# Side-chain changes in a minibinder for a Chryseobacterium DNA-binding protein

The target, a DNA-binding protein from an unclassified Chryseobacterium, or possibly one domain of it: MEYTKLEAQAMLGIGNTSFYKYVKSLNIQMRTQINDKGKVSYIRVEDFERIMHKLGKTKEDLIQNPNYHQP

The starting 76-residue minibinder: SYYELFDGSYSEEEIDFLLFMFGQFIEEEGIEKLDALSEKKLEARFIEFMNDDKIDEATIKKQFKPFKKYFKAELQ

The predicted pose of the binder on its target:
């Protein structure tokens, strides 16, 4: 199960620099796919949860976020 | 060495992270697409990519100088 990078950023409420800071520090490997609309990056749910925990957030915190949805 | 692209105001840790971000920016946008842009448009795309609530635009604009040097090297 995966989120797009954009979905993950919206759910976590962080910008690109903050997001990539955690991707690098946690050694997260994202999957890239080329579509008709361009390149799309995906993050695994397990890796998303690692970022969520580094931010000090729980699933309950994110459920109250209007951008949150389960994969 | 890509570390030589930065002046002495950046720590080694900051340089390592910025080089990572520069690579991600090029990968997401595509090197040919970025090469086709004017410098003004390239800077605008760079600022948009680096944007974050925790970083002011003036800081990001300063990072564009080492990015231009990095990008020039990547085109070769």
């Amino acid at each position: 199960m995966e989120y797009t990078k954009l979905e993950a950023q919206a759910m976590l409420g962080i910008g690109n620099t903050s997001f990539y800071k955690y991707v690098k520090s946690l050694n997260i490997q994202m999957r890239t796919q080329i579509n008709d609309k361009g390149k799309v990056s995906y993050i695994r749910v397990e890796d998303f949860e690692r970022i969520m925990h580094k931010l000090g957030k729980t699933k309950e915190d994110l459920i109250q976020n209007p951008n949150y949805h389960q994969p | 060495s890509y570390y030589e692209l930065f002046d002495g105001s950046y720590s080694e840790e900051e340089i390592d992270f910025l080089l990572f971000m520069f690579g991600q920016f090029i990968e997401e946008e595509g090197i040919e697409k970025l090469d086709a842009l004017s410098e003004k448009k390239l800077e605008a795309r760079f600022i948009e990519f680096m944007n974050d609530d925790k970083i002011d635009e003036a800081t990001i604009k300063k990072q564009f100088k080492p990015f231009k040097k990095y990008f020039k090297a990547e085109l070769q």

The site centred on a target helix bearing Asn16, Thr17, Ser18, Tyr20, Lys21 and Lys24, with Gly15 just before it and Lys5 on another helix. The binder met it with its first helix, the end of its third helix and the following loop.

Every verdict on binding here was computed from predicted structures, and nothing was measured. Each candidate was built on, and compared with, the best design so far, called the baseline.

## 1. Lys54

The first candidate had asparagine in place of Lys54, a binder loop residue that only grazed the target's Ser18. The change was predicted to be neutral, and the baseline stood. Asn54 grazed the same serine, while the backbone hydrogen bond from binder Asn51 to target Asn16 disappeared. This peripheral position probably contributed little.

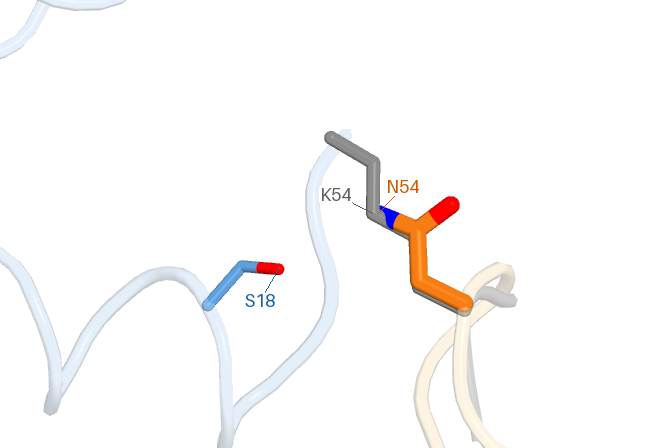
Asparagine in place of Lys54 near target Ser18, with the old side chain gray, the new one orange and target residues blue, as in all close-ups. The close-ups each come from a single predicted structure, whose polar contacts are dashed; a bond that most other predictions lack is treated as absent in the text.

## 2. Phe49

Leucine went in place of Phe49, which lay in the binder's third helix, packing against target Asn16 and Tyr20 and making a backbone hydrogen bond to Asn16. The candidate scored below the baseline and was dropped. No reliable bound arrangement emerged. Leucine is also hydrophobic, so the broad, flat ring may have been what mattered.

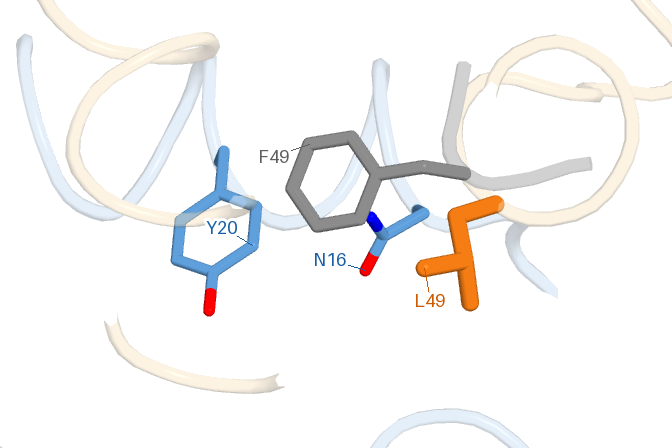
Leucine in place of Phe49, with target Asn16 and Tyr20.

## 3. Asp52

This candidate carried isoleucine in place of Asp52. That binder loop residue nestled against target Gly15, Thr17 and Ser18, hydrogen-bonding to the backbone of Gly15 and Ser18 and to the serine's side chain. The change was predicted to be strongly deleterious and was discarded. The binder's placement became uncertain. Aspartate suits the exposed amide groups at the start of a helix, and isoleucine likely crowded this polar spot without satisfying them.

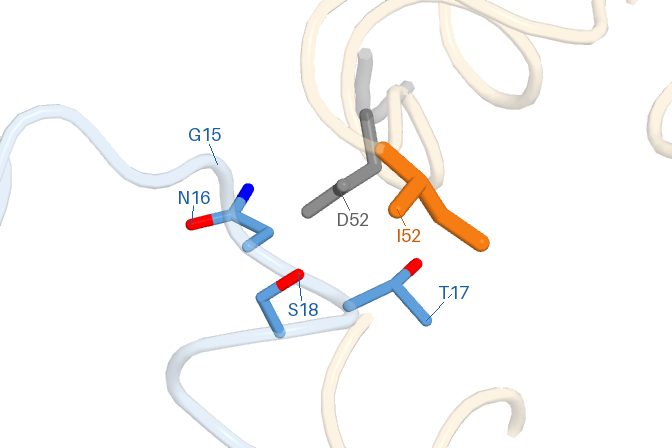
Isoleucine in place of Asp52, with target Gly15, Asn16, Thr17 and Ser18.

## 4. Gln24 and Gly30

The binder received lysine in place of Gln24, which rested on target Tyr20, and aspartate in place of Gly30, a loop residue with no stable target contact. The pair outperformed the baseline in silico and was carried forward.

The new lysine still lay on Tyr20, Asp30 made no lasting contact, and binder Phe17 lost its packing on Tyr20. Lysine can sit favorably against an aromatic ring, but the contacts did not explain the gain, and neither change was tested alone.

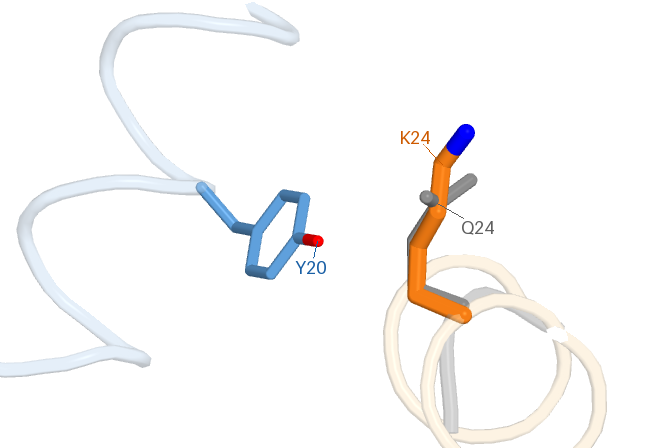
Lysine in place of binder Gln24, with target Tyr20.

## 5. Asp52

Next came glycine in place of Asp52, whose hydrogen bonds in this baseline reached target Gly15, Thr17 and Ser18. The candidate scored below the baseline and was set aside.

Gly52 merely brushed Gly15, and binder Asn51 lost its backbone bond to target Asn16. However, the binder's neighboring Asp53 picked up hydrogen bonds to the Gly15 backbone and to Ser18. That partial substitution may explain why glycine cost less than isoleucine had.

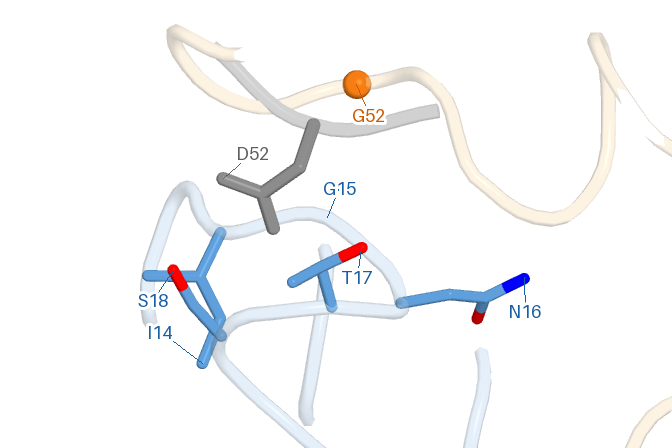
Glycine in place of Asp52, with target Ile14 through Ser18.

## 6. Met21, Glu27 and Lys54

Three binder changes came together: isoleucine in place of Met21, phenylalanine in place of Glu27 and asparagine in place of Lys54. In the first helix, Met21 had packed on target Thr17 and Tyr20, and Glu27 had made a backbone hydrogen bond to target Lys39. Lys54 had skimmed Ser18.

The combination was predicted to be highly deleterious and was not kept. No trustworthy complex was modelled. Asn54 had been neutral earlier, which pointed toward the helix changes without distinguishing between them.

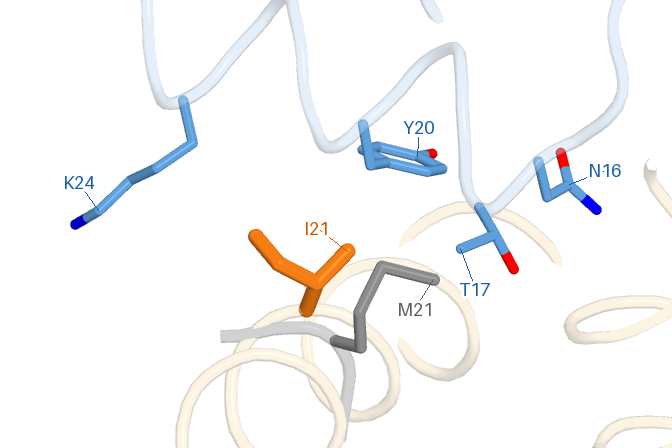
Isoleucine in place of Met21, with target Asn16, Thr17, Tyr20 and Lys24.

## 7. Asp16 and Phe17

The binder's first helix took valine in place of Asp16 and leucine in place of Phe17. Asp16, initially salt-bridged to target Lys24, by now hardly reached it, while Phe17 packed against target Thr17 and Lys21. This candidate underperformed in silico, leaving the baseline unchanged.

Val16 remained marginal, and Leu17 kept only the Lys21 contact. Binder Phe20 and Met21 gained packing on target Val23 and Asn16, respectively. The smaller leucine may have covered the target helix less well, although valine could share the responsibility.

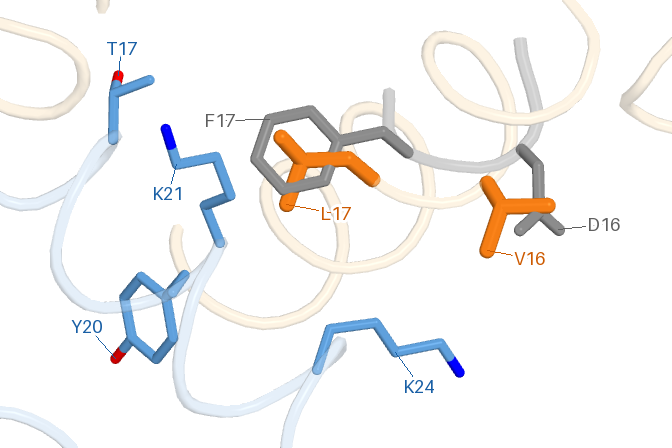
Leucine in place of Phe17 and valine in place of Asp16, with target Thr17, Tyr20, Lys21 and Lys24.

## 8. Asp16, Glu27 and Glu28

Here the binder had glutamate in place of Asp16 and arginine in place of both Glu27 and Glu28. Asp16 had been at the fringe of target Lys24, and Glu27 had its backbone bond to Lys39. Glu28 had formed a salt bridge with target Lys5 and a hydrogen bond to Tyr20.

The candidate scored far below the baseline and was abandoned. Its binding mode was unresolved. Two new positive charges near target lysines plausibly caused repulsion, though no single change was isolated.

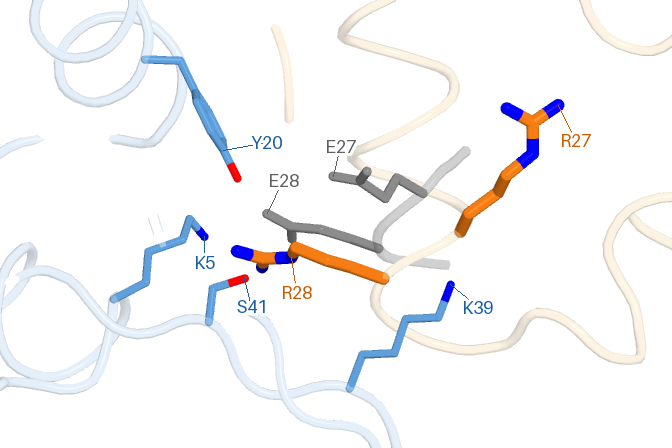
Arginine in place of Glu28 and Glu27, overlaid on the baseline's pose, with target Lys5, Tyr20, Lys39 and Ser41.

## 9. Lys24, Phe49 and Met50

This candidate combined isoleucine in place of binder Lys24, leucine in place of Phe49 and threonine in place of Met50. The first two had packed on target Tyr20, with Phe49 also engaging Asn16, and Met50 had made a backbone hydrogen bond to target Thr17.

It underperformed badly in silico and went no further. The prediction settled on no dependable orientation. Leu49 had already been unfavorable alone, and two β-branched residues, which helices accommodate poorly, may have added to the cost.

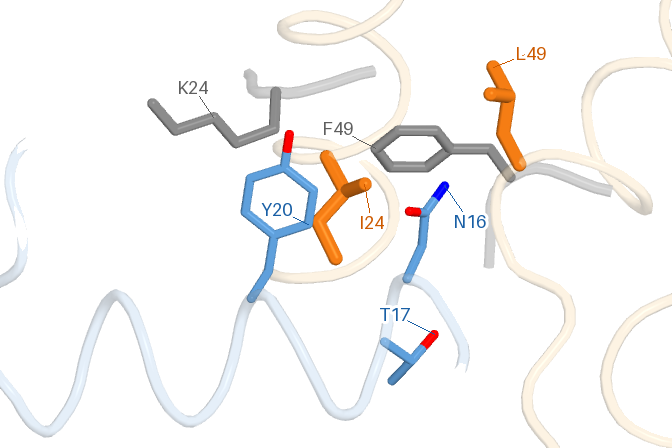
Leucine in place of Phe49 and isoleucine in place of binder Lys24, with target Asn16, Thr17 and Tyr20.

## 10. Phe17, Met21 and Phe49

The binder was given glutamate in place of Phe17, serine in place of Met21 and glutamine in place of Phe49. Between them, the old side chains had covered target Asn16, Thr17, Tyr20 and Lys21. The set was predicted to be severely deleterious and was rejected. With no credible complex to inspect, the likeliest explanation was that three polar replacements removed much of the hydrophobic face.

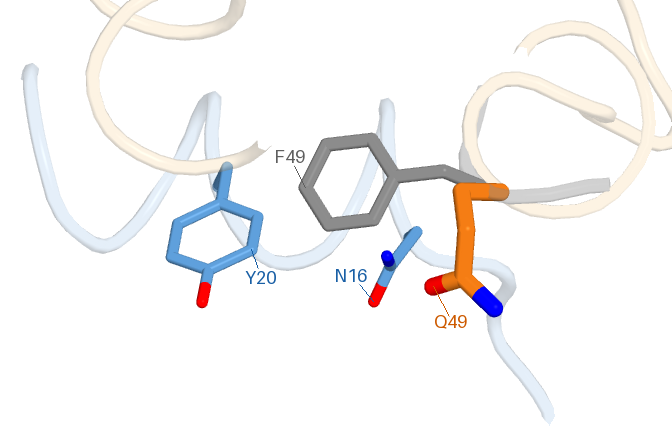
Glutamine in place of Phe49, overlaid on the baseline's pose, with target Asn16 and Tyr20.

## 11. Phe20 and Met21

Proline in place of Phe20 was paired with isoleucine in place of Met21. Both old binder residues had leaned on target Tyr20, with Phe20 also reaching Lys24 and Met21 reaching Thr17. Scoring far below the baseline, the candidate was dropped. Its position on the target was uncertain. Proline was the natural suspect, since it both removes the ring and disrupts helical hydrogen bonding.

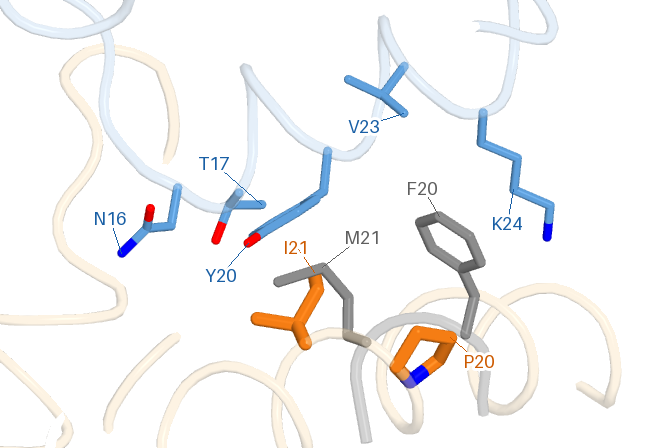
Isoleucine in place of Met21 and proline in place of Phe20, with target Asn16, Thr17, Tyr20, Val23 and Lys24.

## 12. Glu4, Lys24 and Asn51

The binder changes were aspartate in place of Glu4, histidine in place of Lys24 and serine in place of Asn51. Glu4, in a loop, had no persistent target contact. The lysine had lain on target Tyr20, and Asn51 had bonded backbone to backbone with target Asn16. Together the changes were predicted to be beneficial, and this became the baseline.

His24 and Ser51 preserved those contacts, and Asp4 added none. Binder Phe17 regained Tyr20 and Met21 reached Asn16, while Glu27 lost its bond to target Lys39. Histidine's ring may suit the tyrosine, but the credit belonged to the trio.

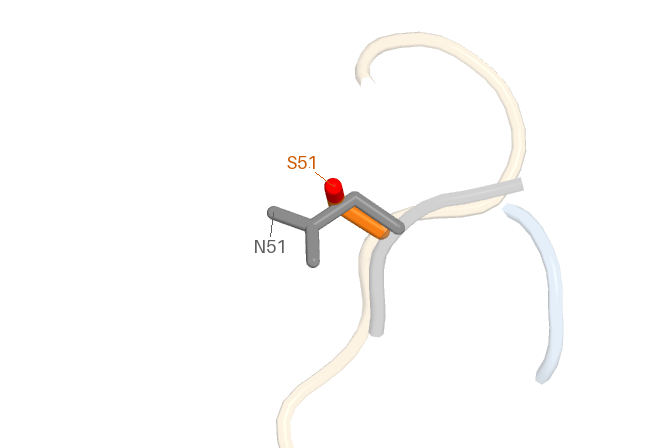
Serine in place of Asn51, with no target residue near enough to be drawn.

## 13. Met21

Isoleucine in place of Met21 was now tried alone, at a binder position that packed on target Asn16, Thr17 and Tyr20. The candidate scored above the baseline and replaced it.

Ile21 touched only Tyr20, so added contact could not explain the gain. A compact, less flexible side chain may have fitted the ring better. The poor showing of candidates 6 and 11 therefore probably reflected their accompanying changes, though their baseline also differed.

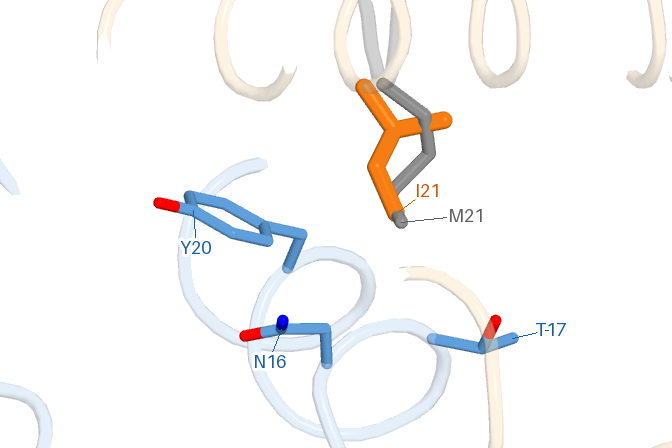
Isoleucine in place of Met21, with target Asn16, Thr17 and Tyr20.

## 14. Glu28

Lysine was put in place of binder Glu28, which packed against target Lys5, formed a salt bridge with it and hydrogen-bonded to Tyr20. The change was predicted to be strongly deleterious and was not adopted. No convincing docking remained. Charge reversal likely turned attraction to Lys5 into repulsion, consistent with the arginines of candidate 8.

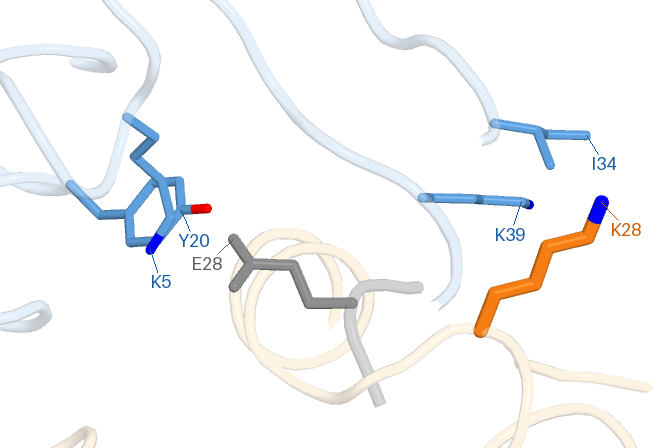
Lysine in place of Glu28, overlaid on the baseline's pose, with target Lys5, Tyr20, Ile34 and Lys39.

## 15. Phe49

This candidate had aspartate in place of binder Phe49, which still lay against target Asn16 and Tyr20. It underperformed by a wide margin in silico, so the baseline held. The complex could not be modelled with confidence. A short, charged side chain probably lost the ring's packing and was costly to bury, fitting the milder penalty for leucine alone.

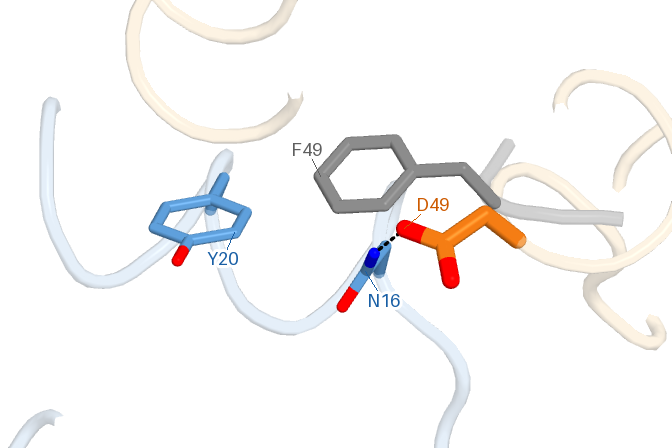
Aspartate in place of Phe49, with target Asn16 and Tyr20.

## 16. Phe20 and Ile21

The binder took leucine in place of Phe20, which spanned target Tyr20, Val23 and Lys24, and glutamine in place of Ile21, which sat on Tyr20. The pair scored far below the baseline and was discarded. No well-defined bound state appeared. Shrinking one side chain and making its neighbor polar may have weakened the hydrophobic cover on Tyr20, but their effects could not be separated.

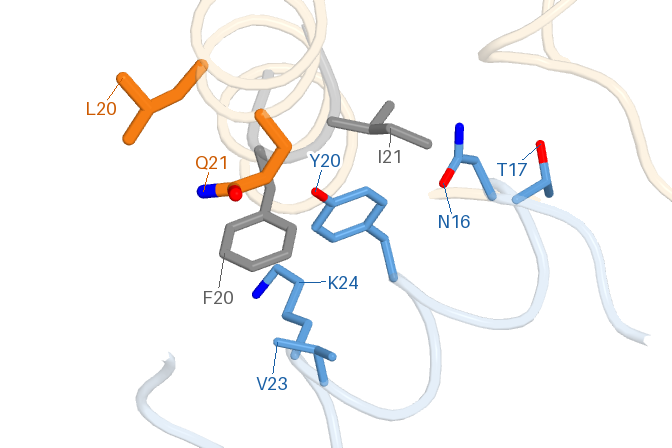
Leucine in place of Phe20 and glutamine in place of Ile21, overlaid on the baseline's pose, with target Asn16, Thr17, Tyr20, Val23 and Lys24.

## What the target wanted from a binder

The best design was candidate 13: SYYDLFDGSYSEEEIDFLLFIFGHFIEEEDIEKLDALSEKKLEARFIEFMSDDKIDEATIKKQFKPFKKYFKAELQ

It carried Asp4, Ile21, His24, Asp30 and Ser51, scored far above the starting design and had a confidently predicted interface.

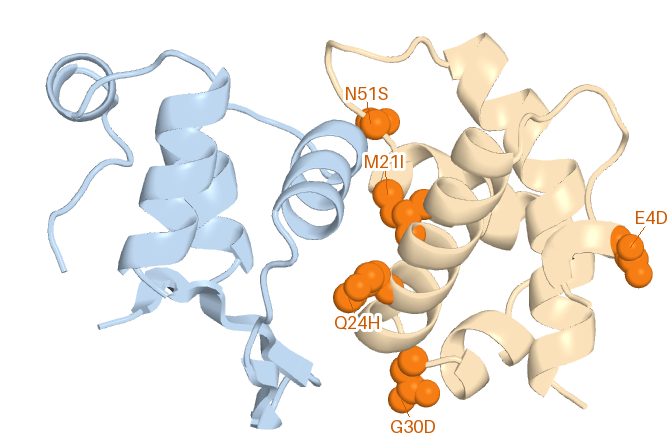
The final complex, with the target pale blue, the binder pale orange and side chains that differ from the start as orange spheres.

The predictions favored a largely hydrophobic, aromatic cluster around target Tyr20, made of binder Phe17, Phe20, Ile21, His24 and Phe49. Single changes supported phenylalanine at 49 and isoleucine over methionine at 21, whereas the evidence at 17, 20 and 24 came only from combinations.

They also favored two acidic anchors on the binder: Glu28 facing target Lys5 and Tyr20, and Asp52 at the start of the target helix, by Gly15 and Ser18. The binder's Met50 backbone and Ile55 side chain completed the contact with target Thr17, while position 54 tolerated either lysine or asparagine.

The features to avoid, by these predictions, were positive charge at binder position 28, loss of the aspartate at 52, smaller or polar replacements for the interface phenylalanines and, probably, proline in the first helix.